# Sixteen mutations in a nanobody against a bacterial dehydratase

A surface that mixes charged and greasy side chains poses a double problem: a binder must cover the nonpolar patches without stripping water from charges it cannot pair. The site considered here, on a 3-hydroxymyristoyl/3-hydroxydecanoyl-(acyl carrier protein) dehydratase from Desulfuromonadales, spreads such a mixture over strands and adjoining loops.

Target sequence: MEPLSLPIEAEELVPHRLPMRLVDRLLEIDGRNGIVAAQVVAACPLVDEGGKLEDIAFIELMAQGYAALKGYLDRLQNRPVRQGFLVGIKKMHRFGAVFVGDQLLIKIRTLAELDDFAVAEGEVWCMDTLVAHGEVKVWIN

Starting nanobody (VHH): QLQLVESGGGLVQAGGSMRLSCAASRNILAYIFGWHRQAPGKQRELVAKINMSKADYADSVKGRFTISRDNTKNTVYLQMNSLKVEDTAVYYCAATSFLTGVEYWGQGTQVTVSS

The two are predicted to dock like this:
């Protein structure tokens, strides 16, 4: 197994592509947990006319953050990148607004993995402010 | 493993300026950085700290020192102005992982301020 250097571009870890790929890089991992970087760009389809990130985008960031983490872990085990699907929202709280140009950090904690399903906890941080927290269920094909 | 390498130290006259650099072996975005110093015969002390958006300073350097980061160069800086003989110390870069809380340290760089 060849070592994978961090940080690594999300394009190498997930099947998502611009404009729907919201995450940029996996920065660090610890076991089944990780931290992912994402900058909000004007081309993002989940921003409104005022450049504000739509609420649904926070859920998508968490799902794609998990996908990047899982893609990395699969590559460490010489497994191909697989497609994941958001199949549920167990919790979602938004605490602040995010706009085009903002640099986000998404902390992902894998709560459970059983068969083809996973539950992940996500925190979206903008600067030193927690702007969203949630738990998402993902099905991995 | 994050590795930190300090540079930019040396000899400077009192009243002068110097910039220290801390080069990180990978991203700096997921870390909280601090500059510490240890003068001869004294305990190591925090001089400046920067998280994702805010810098904090020890009272002894406030207004004279500025901590900053350049994410494109994976480097954290300490700009030191109006240096005093009392600023003579070995300066260490430290980083704390936002994910794990683990703390990493550089080897240090000597700053000597002459009168």
């Amino acid at each position: 197994m060849e070592p994978l250097s961090l940080p690594i571009e999300a394009e190498e870890l997930v099947p998502h592509r611009l404009p729907m790929r919201l995450v940029d890089r996996l920065l660090e991992i610890d076991g089944r947990n990780g931290i992912v970087a994402a900058q909000v760009v004007a081309a993002c389809p989940l921003v409104d006319e005022g450049g504000k990130l739509e609420d649904i985008a926070f859920i998508e960031l968490m799902a794609q953050g998990y996908a990047a983490l899982k893609g990395y872990l699969d590559r460490l085990q010489n497994r191909p990148v697989r497609q994941g699907f958001l199949v549920g929202i167990k919790k979602m709280h938004r605490f602040g607004a995010v706009f085009v140009g903002d640099q986000l950090l998404i902390k992902i904690r894998t709560l459970a993995e059983l068969d083809d399903f996973a539950v992940a906890e996500g925190e979206v941080w903008c600067m030193d402010t927690l702007v969203a927290h949630g738990e998402v269920k993902v099905w991995i094909n | 493993q994050l590795q930190l390498v300090e540079s930019g130290g040396g000899l400077v006259q009192a009243g002068g300026s110097m910039r220290l650099s801390c080069a990180a072996s990978r991203n700096i975005l997921a870390y909280i950085f601090g500059w510490h110093r240890q003068a001869p015969g004294k305990q190591r002390e925090l001089v400046a700290k920067i998280n994702m958006s805010k810098a904090d300073y020890a009272d002894s350097v406030k207004g004279r020192f500025t901590i900053s980061r350049d994410n494109t160069k994976n480097t954290v800086y300490l700009q030191m102005n109006s240096l005093k003989v009392e600023d003579t110390a070995v300066y260490y870069c430290a980083a704390t992982s936002f994910l794990t809380g683990v703390e990493y340290w550089g080897q240090g760089t000597q700053v000597t301020v002459s009168s």

Residues are numbered sequentially along each chain, not by an antibody scheme. All structures and outcomes are computed, and none is confirmed by experiment.

## Trial 1: Y31→R

In the binder's CDR1, Y31 rests against the target's E28 and hydrogen-bonds to it. Modelling places Y31→R below the starting design.

Despite its complementary charge, arginine only grazes E28, and the binder's R26 loses its salt bridge to that residue. Tyrosine probably supplies a fit that charge alone cannot replace.

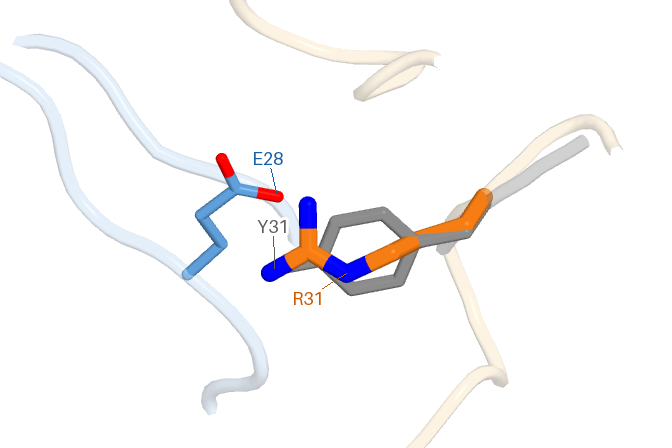
Y31→R beside target E28, with the old side chain gray, the new one orange and target residues blue. Dashes in these pictures mark polar contacts in a single prediction; the text goes by what most predictions agree on, which may be fewer bonds.

## Trial 2: R26→E

This mutation reverses the charge of the CDR1 arginine paired with the target's E28. When it enters the starting design, predicted binding holds steady, and R26 is retained.

The glutamate finds no lasting partner, and binder N27 lets go of target L27 and E28. New hydrogen bonds, from binder K54 to target D128 and binder S97 to target E28, may compensate.

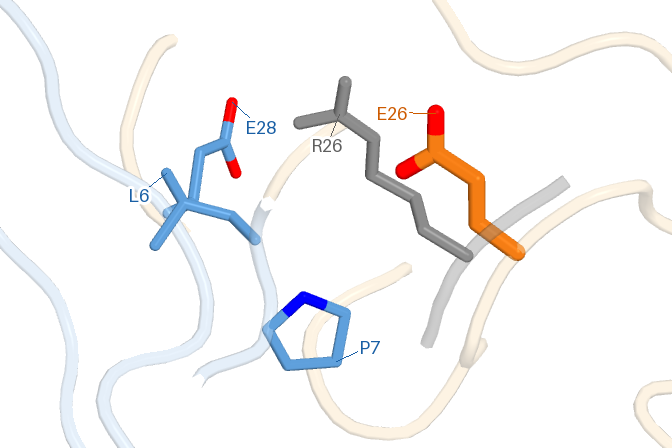
R26→E with target L6, P7 and E28.

## Trial 3: L99→K

L99, in CDR3, nestles among the target's E28, I29, D30, N33, G34 and I35. The lysine variant has far lower predicted affinity than the starting design.

No reliable bound arrangement emerges, so its contacts are unknown. Burying a charge here plausibly costs more than the nearby acids repay.

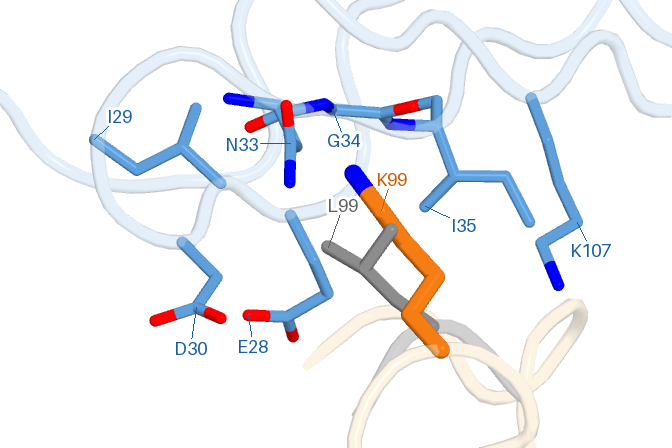
L99→K laid onto the earlier design's pose, among target E28, I29, D30, N33, G34, I35 and K107.

## Trial 4: T100→I

The binder's T100 lies against the target's D30. Its replacement by isoleucine is of interest because it impairs predicted binding.

Isoleucine still touches D30, while binder N27 loses its contacts. A small hydroxyl-bearing side chain is probably a better neighbour for the carboxylate than pure hydrocarbon.

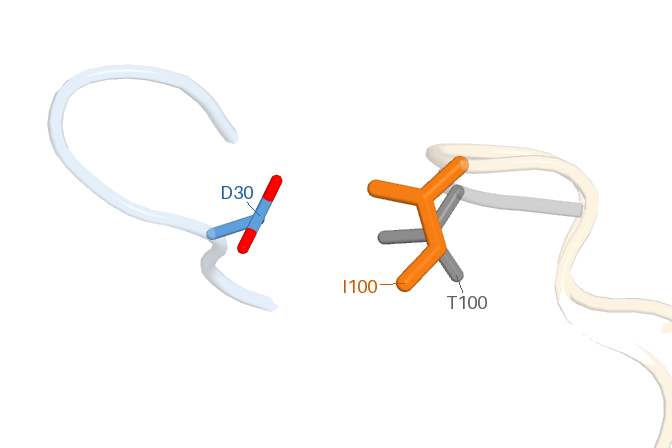
T100→I beside target D30.

## Trial 5: M52→I

M52, in CDR2, touches the target's L105, M127 and D128 and makes a backbone hydrogen bond to D128. The net prediction for M52→I is essentially unchanged binding, so methionine stays.

Isoleucine gives up packing against D128 but preserves the backbone bond and both hydrophobic contacts, which may be enough. Binder K54 and S97 also gain hydrogen bonds as N27 loses its own.

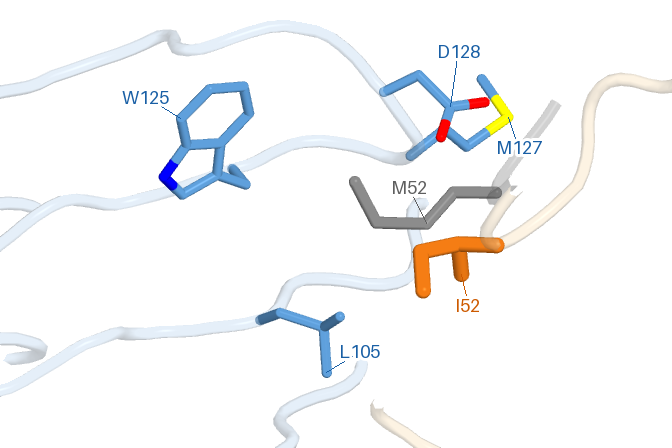
M52→I with target L105, W125, M127 and D128.

## Trial 6: L99→Y

Tyrosine replaces the CDR3 leucine seated between target residues E28 to D30 and N33 to I35. The binder bearing it is expected to hold the target far less well than the starting design.

As with lysine, the complex cannot be modelled with confidence. Since a neutral ring also fails, the niche appears selective for size and shape as well as polarity.

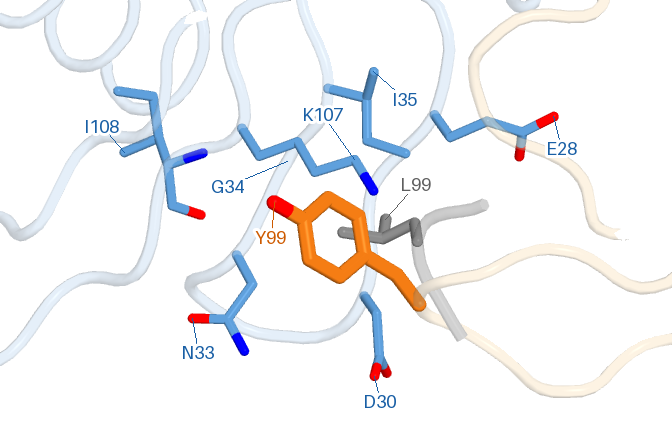
L99→Y with target E28, D30, N33, G34, I35, K107 and I108.

## Trial 7: M52→Y

An aromatic ring replaces the binder's flexible methionine against target L105, M127 and D128. The calculation ranks M52→Y below the starting design.

Tyrosine keeps L105 but meets target Q103 in place of M127 and D128, and the backbone hydrogen bond disappears. Unlike isoleucine, the ring seems too bulky to keep this position seated against the target's loop.

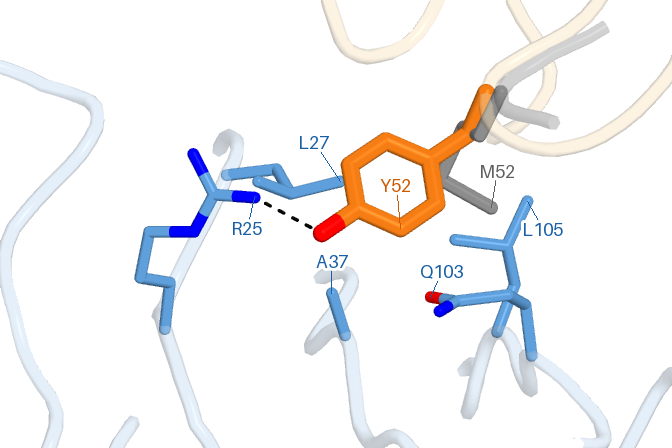
M52→Y with the old binder laid onto the new pose, showing target R25, L27, A37, Q103 and L105.

## Trial 8: F98→Y

F98, in CDR3, contacts the target's I35, L105, K107 and W125, with a backbone hydrogen bond to K107. When tyrosine is introduced, predicted binding declines.

The backbone bond survives and a hydrogen bond to target D128 appears, but only L105 remains as a packing partner. CDR1 also loses packing. Satisfying the added hydroxyl may pull the interface out of register.

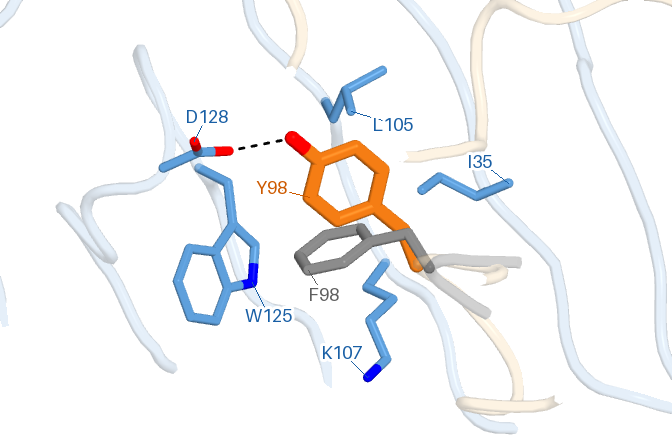
F98→Y with target I35, L105, K107, W125 and D128.

## Trial 9: A30→L

The binder's A30 sits against target L27 and I35. For the leucine variant, computed affinity is far lower than for the starting design.

The prediction settles on no trustworthy placement. Although the neighbours are hydrophobic, there is probably little room for more than a methyl group.

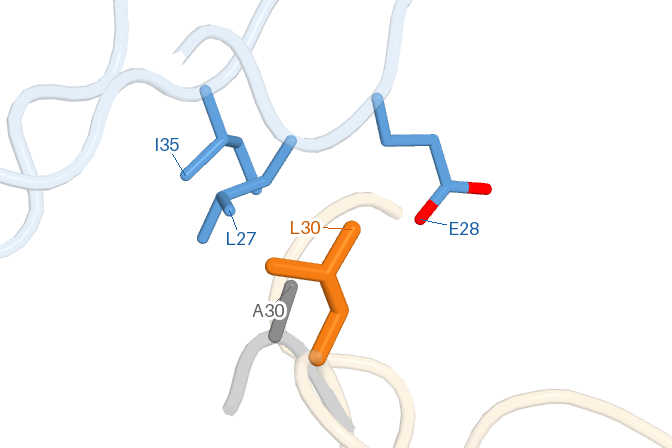
A30→L with target L27, E28 and I35.

## Trial 10: F98→E

Glutamate replaces the binder's ring beside target I35, L105, K107 and W125. The mutation is instructive because it severely impairs predicted binding.

No dependable complex is obtained. Any attraction to K107 is probably outweighed by losing the ring and placing a carboxylate among nonpolar groups.

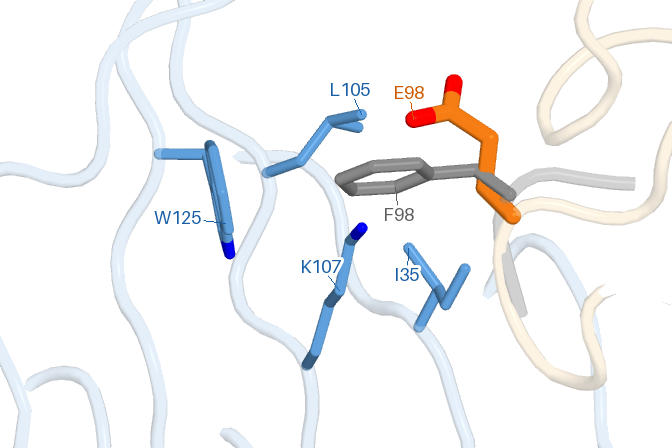
F98→E with target I35, L105, K107 and W125.

## Trial 11: L29→E

L29, in CDR1, leans on the target's L27, Q103 and L105. The verdict on L29→E is greatly improved predicted binding, and this variant becomes the best design so far.

Glutamate keeps the L27 contact and trades the other two for a salt bridge with target R25. Binder K54 gains a backbone hydrogen bond to target D128 while binder N27 disengages. Both shifts also occur in neutral trials, so the salt bridge is the likelier cause.

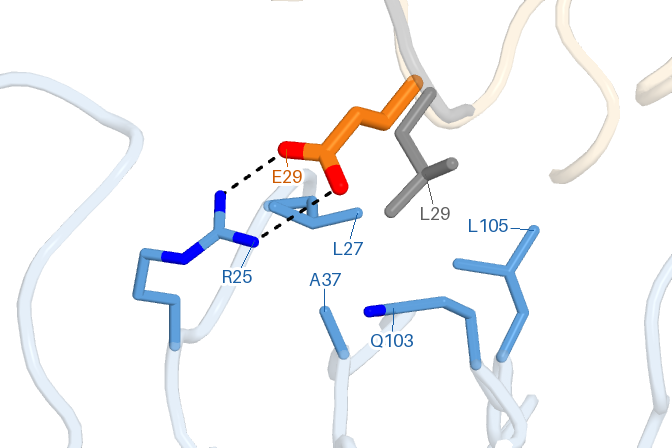
L29→E with target R25, L27, A37, Q103 and L105.

## Trial 12: F98→G

With E29 in place, glycine removes the binder's ring from target I35, L105, K107 and W125. This binder is predicted to associate far more weakly than the best design so far.

Position 98 keeps only its backbone bond to K107, and binder S53 loses its hydrogen bonds to target D128. The ring may both cover nonpolar surface and help position CDR2.

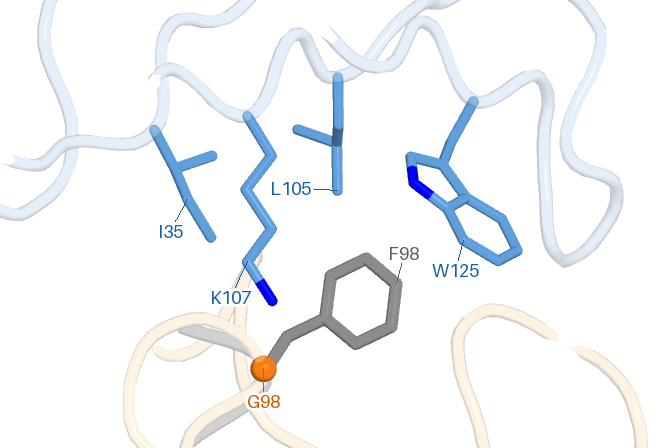
F98→G with target I35, L105, K107 and W125.

## Trial 13: A30→M

In the E29 design, the binder's A30 touches target I35. Modelling puts A30→M below the best design so far.

Methionine reaches target L27 as well, but binder Y31 loses target E28 and binder F98 loses target I35. As with leucine, crowding is the likely cause, perhaps softened here by a flexible, unbranched chain.

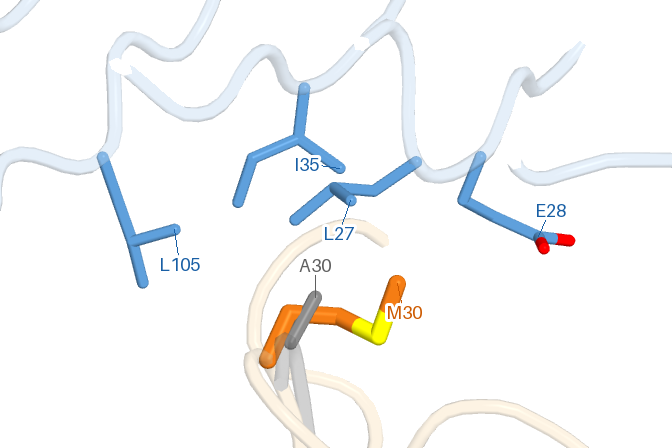
A30→M with target L27, E28, I35 and L105.

## Trial 14: N51→G

N51, in CDR2, rests on the target's D128. When glycine takes its place, predicted binding improves, and the mutation is carried forward alongside L29→E.

Glycine scarcely reaches D128, and no new contact explains the gain. Removing the side chain may relieve strain in the binder's loop.

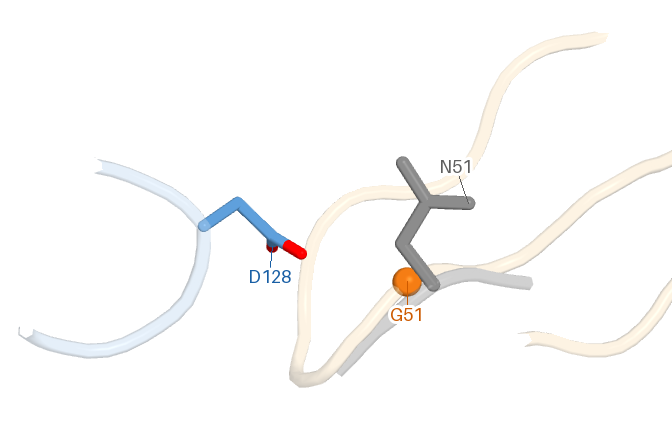
N51→G beside target D128.

## Trial 15: S53→L

The binder's S53 touches target M127 and hydrogen-bonds to target D128 through both backbone and side chain. The leucine variant has a predicted affinity similar to that of the best design so far and is not adopted.

Leucine retains M127 and the backbone bond. Its larger nonpolar surface may offset the missing hydroxyl bond and some lost packing at binder M52 and L99.

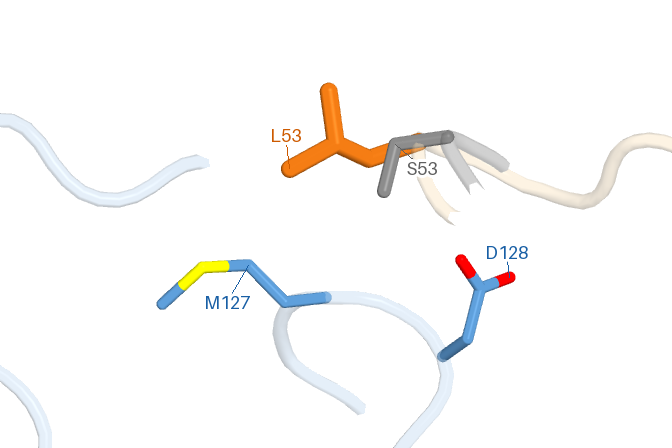
S53→L with target M127 and D128.

## Trial 16: I32→G

I32, in CDR1, has no persistent contact with the target. I32→G merits attention because it improves predicted binding over the best design so far, and it is kept.

Glycine has no persistent contact either. Binder M52 gains target C126, while binder F98 stops packing against target I35, K107 and W125. These changes do not readily explain the gain, which may reflect a resettling of the loops.

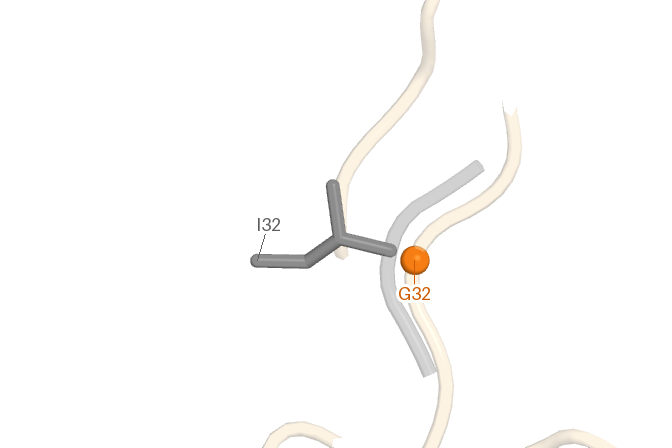
I32→G, with no target residue close enough to be drawn.

## The design with L29→E, N51→G and I32→G

The best design overall combines these three mutations. Its interface is confidently modelled, and its predicted binding is far better than that of the starting design.

Final sequence: QLQLVESGGGLVQAGGSMRLSCAASRNIEAYGFGWHRQAPGKQRELVAKIGMSKADYADSVKGRFTISRDNTKNTVYLQMNSLKVEDTAVYYCAATSFLTGVEYWGQGTQVTVSS

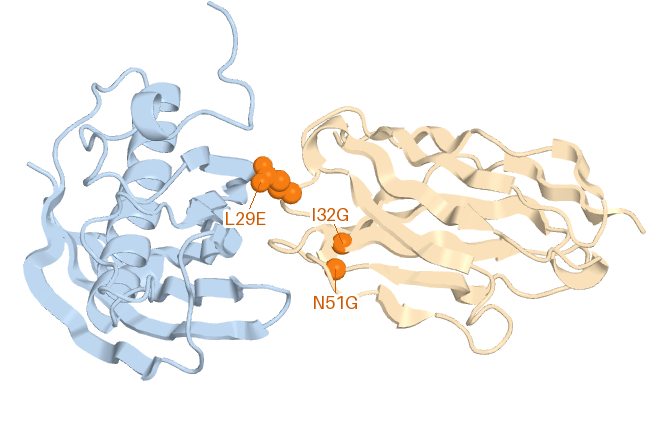
The final complex, with the target pale blue, the binder pale orange and the side chains that differ from the start as orange spheres.

## What this target wants from a binder

The predictions favor a closely fitted nonpolar centre on the binder: leucine at 99 in the niche beside target I35, phenylalanine at 98 against target L105, and alanine at 30 against target L27 and I35. Position 52 accepts methionine or isoleucine. The preference at 98 is tested only before I32→G reduces that ring's contacts.

Around this centre they favor polar partners: glutamate at 29 for target R25, tyrosine at 31 for target E28, threonine at 100 beside target D30, and CDR2 backbone hydrogen bonds to target D128. Glycine is preferred at binder positions 32 and 51, apparently for indirect reasons, while 26 and 53 tolerate the replacements tried.

They disfavor bulk at 30, tyrosine at 52, 98 or 99, and removal of the ring at 98. An opposite charge nearby is not sufficient reason to add a charged residue: predicted binding falls with the charges tried at 31, 98 and 99, and rises at 29, where a salt bridge forms in the model and the nonpolar centre stays intact.